The target is a DUF4219 domain-containing protein from Daphnia.

Target sequence: MANQMIENHLKDVNHVPKFDGTNFREWSYELRLILQQLGLLGLVEARVGHTLPDEIRDNPDDPELITNAAQIDTWILRDVTCRNYIFATLTKPMKEGLYSCDTAAAMWTKLDSQYRLRAAENLHLLWQEFYDFSHQPGMLNFIMHN

Starting antibody Fv, numbered sequentially along each chain: VH: QVQLQESGPGLVKPSETLSLTCTVSGGSISSSSSVWGWIRQPPGKGLEWIGSIYTDGTTFYNPSLKSRVTISVDTSKNQFSLKMNSMTAADTAVYYCARLERQRGEDRPGRYSFAFAYWGQGTLVTVSS VL: QSALTQPPSVSGAPGQRVAISCTGSSANIFEGTAVHWYQQLPRTAPKLLIYGDKPGSSGVPDRFSGSQSGTSASLVITGLQPEDEADYFCQSIDAFLAALVFGTGTKVTVL

All structures and binding effects here are computed predictions that would need checking at the bench.

## Mutant 1: HC Y54S + R104K

On the heavy chain (HC), Y54 rests against target A69, A70 and D73 and hydrogen-bonds to D73, while HC R104 forms a salt bridge with target E55. Y54S + R104K makes predicted binding much weaker. No reliable pose emerges. Losing the tyrosine ring is a plausible cause, but the two replacements can't be separated.

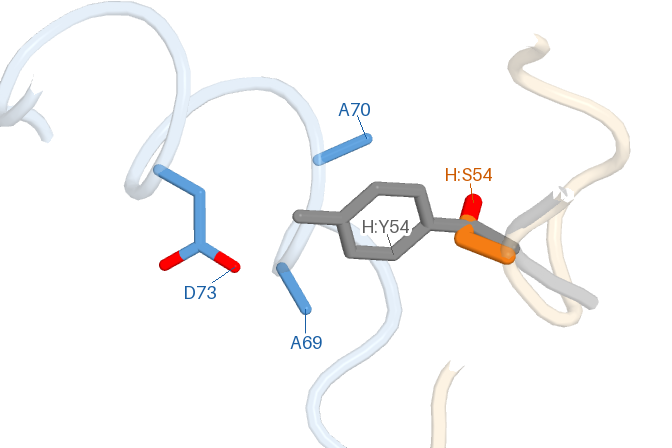
HC Y54S overlaid on the earlier pose, with the old side chain gray, the new one orange, and target A69, A70 and D73 blue. The close-ups each come from a single predicted structure, whose polar contacts are dashed; a bond that most other predictions lack is treated as absent in the text.

## Mutant 2: HC S31L + F114W, LC F30L + A95F

HC S31 grazes target L65, and HC F114 lies against D73. On the light chain (LC), F30 contacts target V80 and N84, and the LC A95 backbone hydrogen-bonds to T81. The short version for this set: likely worse binding.

LC L30 moves to target Y99, LC F95 meets V80 and bonds to N84 instead, and LC F96 stops packing against T81. That rearrangement may be the cost.

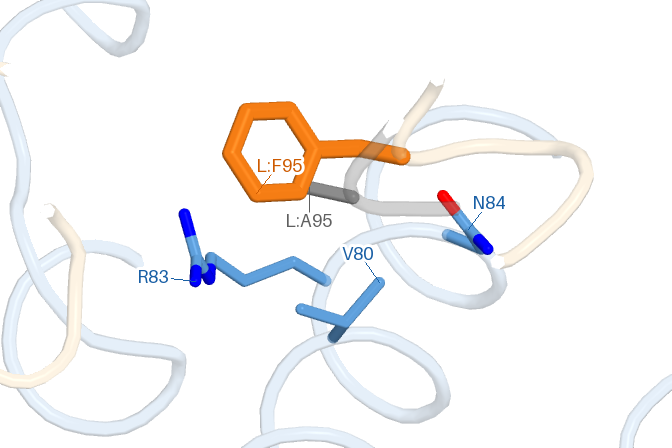
LC A95F near target V80, R83 and N84, with the old binder overlaid on the new pose.

## Mutant 3: HC S32T + Y54N + P109M + F114L

HC S32 touches target L65 and bonds to the E64 backbone, HC P109 touches D102, and HC Y54 and F114 both lean on D73. Should these replacements be made, recognition of the target is expected to deteriorate sharply. There is no trustworthy pose to inspect, though removing two rings from around target D73 could explain it.

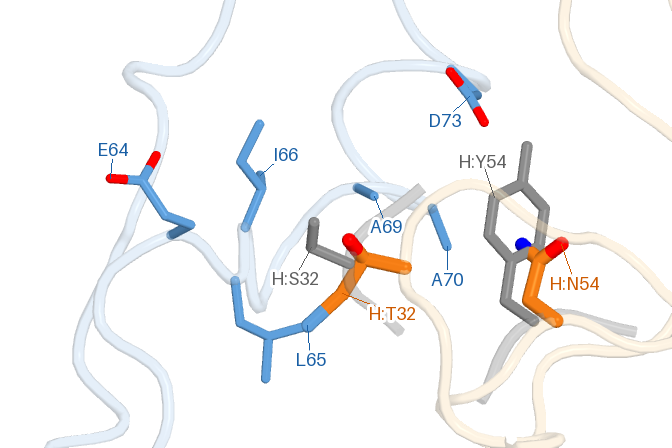
HC S32T + Y54N with target E64, L65, I66, A69, A70 and D73.

## Mutant 4: LC E31Y + G32V

LC E31 sits against target Y99, and LC G32 only brushes V80 and R83. Change: E31Y + G32V. Predicted effect on the binder's hold: tighter.

In a shifted pose, LC Y31 reaches target F87 and K95, and LC V32 covers V80, R83 and F87. The added hydrophobic contact probably outweighs losses such as the salt bridge from HC R104. This pair becomes the running best.

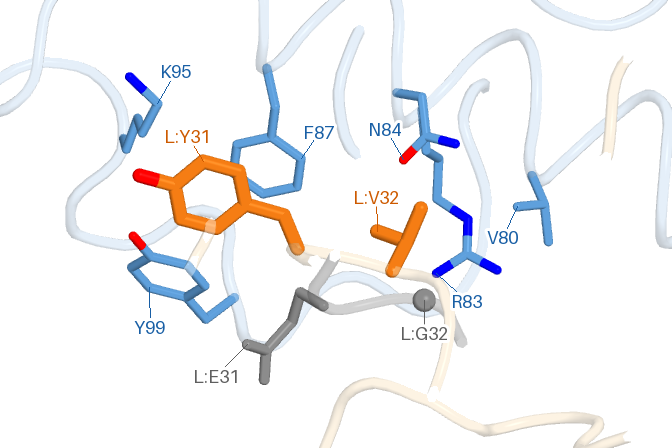
LC E31Y + G32V with target V80, R83, N84, F87, K95 and Y99.

## Mutant 5: LC A95W

LC A95 now nestles against target L77 and V80. If the binder undergoes A95W, its complex is predicted to form far less readily.

Tryptophan touches the same two residues, but the binder shifts, and HC S32, LC Y31 and LC V32 each lose a contact. The likely problem is too much bulk against the target helix.

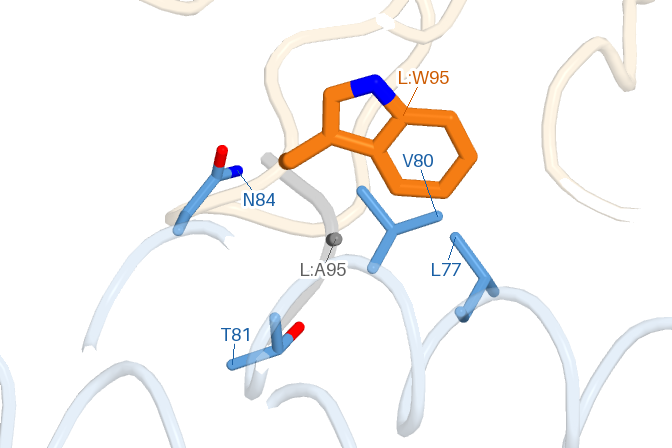
LC A95W with target L77, V80, T81 and N84.

## Mutant 6: HC S30Y + F60Y, LC V32G + T33M

HC S30 skims target L65, HC F60 skims T74, and LC T33 skims V80 and N84. LC V32 lies against V80, R83 and F87. Together, these replacements make modelled binding stronger.

The pose moves, HC Y60 hydrogen-bonds to target T74 and contacts L77, and LC M33 settles on V80. HC Y30 stays peripheral. These gains may compensate for the lost valine packing, though no single replacement can claim the credit. All four enter the running best.

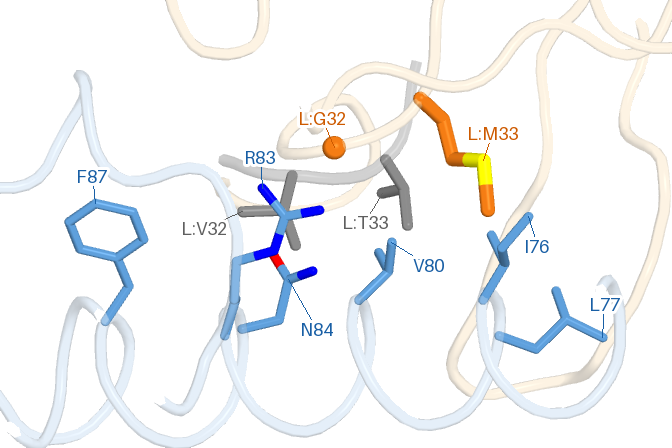
LC V32G + T33M with target I76, L77, V80, R83, N84 and F87.

## Mutant 7: LC Y31F

LC Y31 contacts target R83, F87 and Y99, with hydrogen bonds to N84 and the L98 backbone. The short version for Y31F: likely no change in binding.

Phenylalanine keeps target R83, N84 and F87, trades Y99 for M107 and loses the L98 bond, so the hydroxyl looks dispensable. The running best keeps tyrosine.

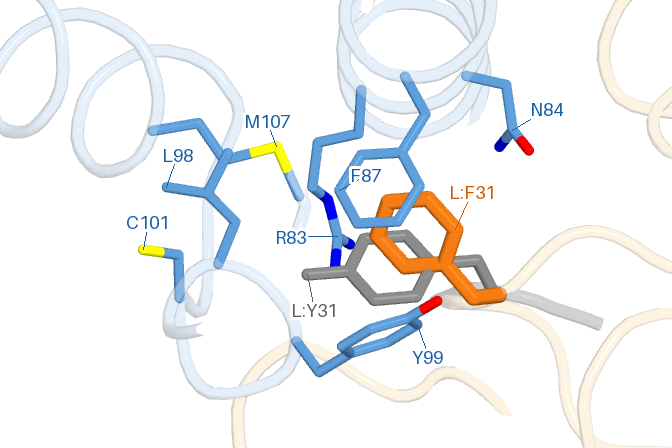
LC Y31F with target R83, N84, F87, L98, Y99, C101 and M107.

## Mutant 8: LC Y31I + M33Q

The LC Y31 ring lies among target R83, F87 and Y99, and LC M33 touches V80. Should Y31I + M33Q be made, recognition is predicted to deteriorate greatly.

LC I31 reaches target F87, Y99 and M107 but loses R83 and both hydrogen bonds. LC Q33 puts a polar side chain against the hydrophobic V80, which HC Y112 no longer covers. Either replacement could be responsible.

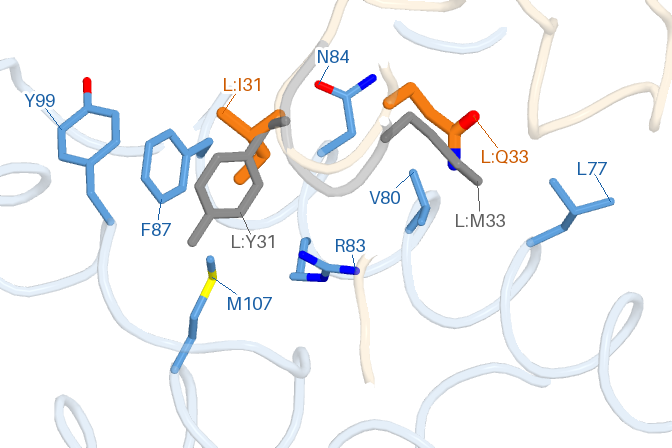
LC Y31I + M33Q with target L77, V80, R83, N84, F87, Y99 and M107.

## Mutant 9: HC G110E, LC A95Q

The HC G110 backbone hydrogen-bonds to target R83, while LC A95 touches L77 and V80 and bonds to T81. With both replaced, the binder's expected hold is looser.

HC E110 keeps its bond but meets target D102, where like charges may repel. LC Q95 engages T81 and gives up L77 and V80, and that lost hydrophobic contact may also count.

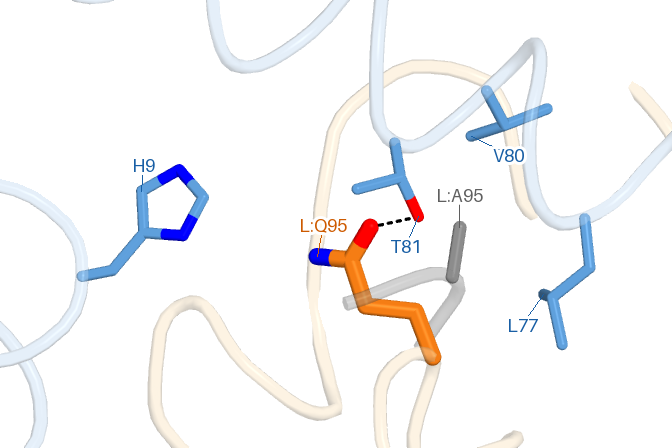
LC A95Q with target H9, L77, V80 and T81.

## Mutant 10: LC I29K

LC I29 makes only glancing contact with target N84. With I29K, the complex is predicted to form about as readily.

Lysine is just as marginal, which probably explains the tolerance, although LC Y31 loses its backbone bond to target N84. The running best is unchanged.

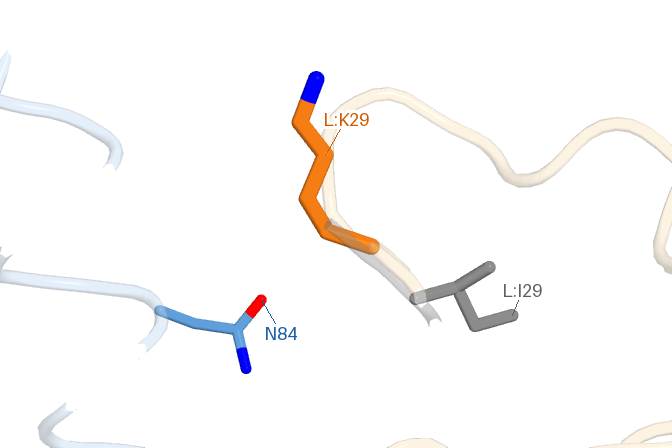
LC I29K beside target N84.

## Mutant 11: HC G110Y

HC G110 holds target R83 through a backbone hydrogen bond. G110Y makes computed binding weaker.

The tyrosine leans on target D102 and HC R108 gains a salt bridge there, but the pose shifts, losing both the R83 bond and the bond from LC A95 to T81. Taken with G110E, this suggests the loop sits best with no side chain here.

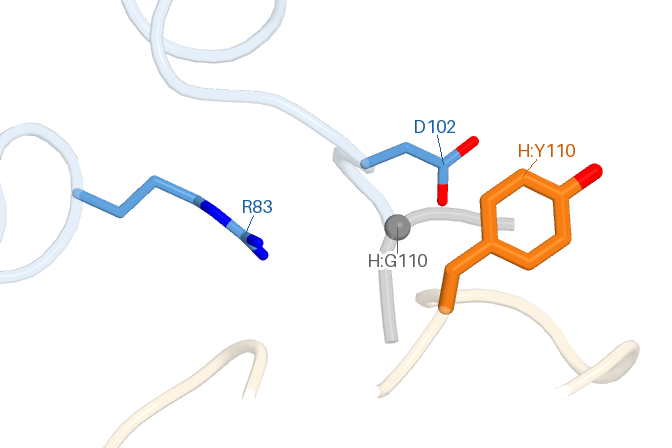
HC G110Y with target R83 and D102.

## Mutant 12: HC S32T + Y60D + Y112W, LC G32I

HC S32 grazes target D62, HC Y60 engages T74 and L77, HC Y112 covers I76 and V80, and LC G32 brushes V80 and R83. The short version for this combination: likely worse binding.

In a shifted pose, HC T32 contacts target E64 through I66, and LC I32 contacts V80, R83, N84 and F87. However, HC D60 has no stable partner and HC W112 keeps only I76. Those losses may mask useful replacements elsewhere.

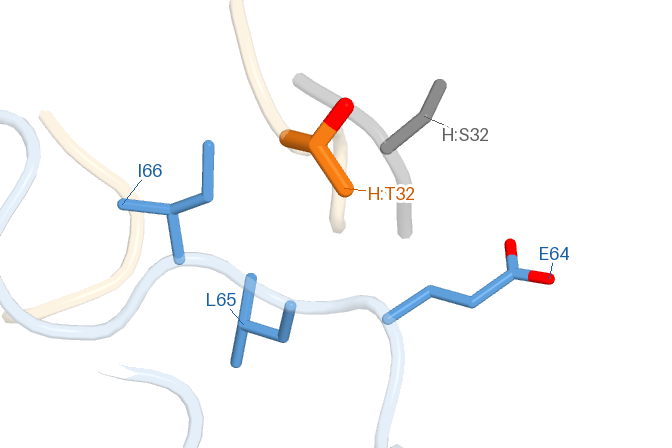
HC S32T with target E64, L65 and I66.

## Mutant 13: LC G32F

LC G32 hardly reaches target V80 and R83. Should G32F be made, recognition is expected to improve.

The pose adjusts and the new ring lies against target R83, F87, Y99 and M107, taking over F87 from LC Y31. LC F30 also regains V80, and LC S26 its bond to N84. Phenylalanine seems to fill a largely hydrophobic patch that glycine cannot, and it joins the running best.

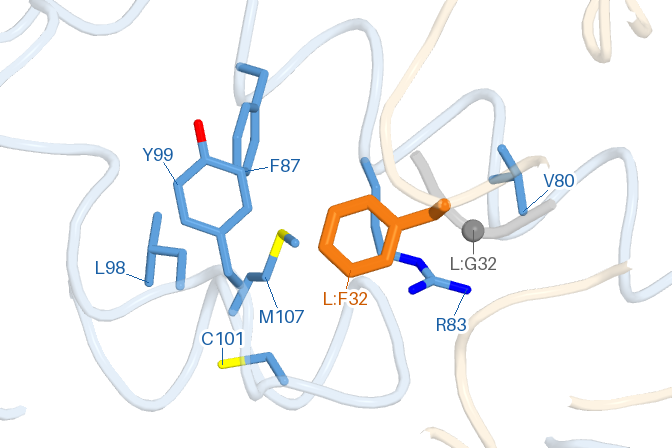
LC G32F with target V80, R83, F87, L98, Y99, C101 and M107.

## Mutant 14: HC R102Y + R104G

HC R102 forms a salt bridge with target D73, while HC R104 just skims L52. Change: R102Y + R104G. Modelled effect on the binder's grip: looser.

HC Y102 rests on target I76, and HC G104 makes no lasting contact. The missing charge pair is the natural suspect, though this mutant doesn't isolate it.

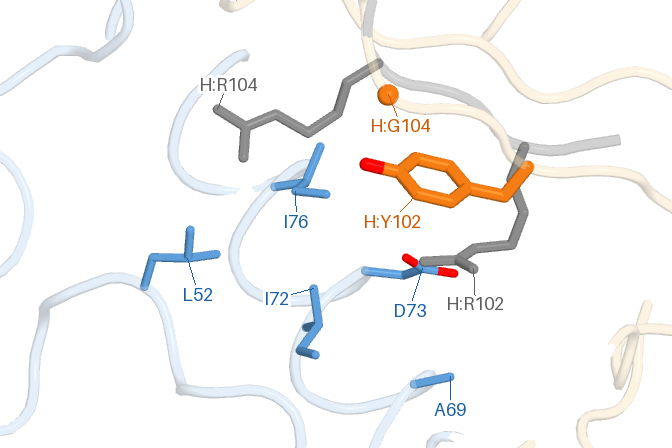
HC R102Y + R104G with target L52, A69, I72, D73 and I76.

## Mutant 15: HC R102Y

Here HC R102, the partner of target D73, is replaced alone. If the binder undergoes R102Y, the complex is expected to form less readily.

The tyrosine barely reaches target A69. HC R104 takes over the D73 salt bridge, yet LC S26 and F30 lose contacts, as in the double mutant. Apparently it matters which position supplies the charge, and HC R102 stays.

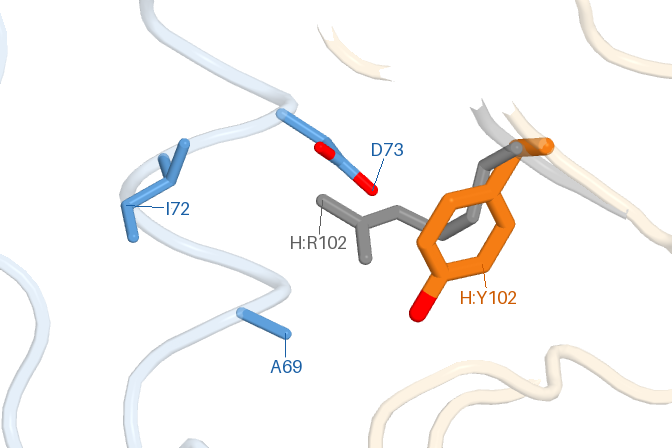
HC R102Y with target A69, I72 and D73.

## Mutant 16: HC Y54H, LC F30Y

HC Y54 contacts target A69, A70 and D73, and LC F30 spans V80, R83, N84 and F87. The pair of replacements makes predicted binding weaker.

Histidine preserves the tyrosine's contacts, hydrogen bond included, but LC Y30 loses target R83 and F87. HC Y60 also lets go of T74 and L77, and HC F114 of D73. The fit seems to suffer across both chains, and neither replacement is kept.

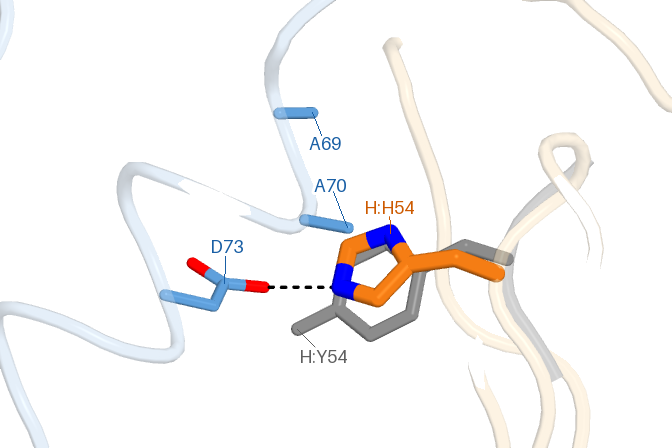
HC Y54H with target A69, A70 and D73.

## The overall best and what the predictions favor

Mutant 13 is the overall best, with far better predicted binding than the start. It carries HC S30Y + F60Y and LC E31Y + G32F + T33M.

Final sequence: VH: QVQLQESGPGLVKPSETLSLTCTVSGGSIYSSSSVWGWIRQPPGKGLEWIGSIYTDGTTYYNPSLKSRVTISVDTSKNQFSLKMNSMTAADTAVYYCARLERQRGEDRPGRYSFAFAYWGQGTLVTVSS VL: QSALTQPPSVSGAPGQRVAISCTGSSANIFYFMAVHWYQQLPRTAPKLLIYGDKPGSSGVPDRFSGSQSGTSASLVITGLQPEDEADYFCQSIDAFLAALVFGTGTKVTVL

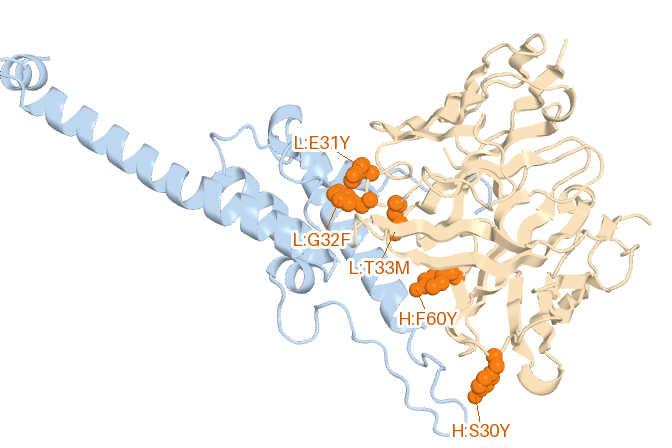
The final complex, with the target pale blue, the binder pale orange and side chains that differ from the start as orange spheres.

The predictions favor aromatic side chains at LC 30 to 32, covering target V80, R83, F87, Y99 and M107, with hydrophobic LC M33 alongside. LC F32 has the clearest support, since it helps as a single replacement. Around target D73, they favor a positive charge at HC 102 and the rings of HC Y54 and F114. Further along that helix, HC Y60 supplies a hydrogen bond to target T74, and HC Y112 covers I76 and V80.

Two positions appear to need small residues: alanine at LC 95 and glycine at HC 110, whose backbones bond to target T81 and R83. Avoid bulk at either. Be wary also of small polar or acidic replacements for HC Y54 and Y60, although that evidence comes only from combined mutants.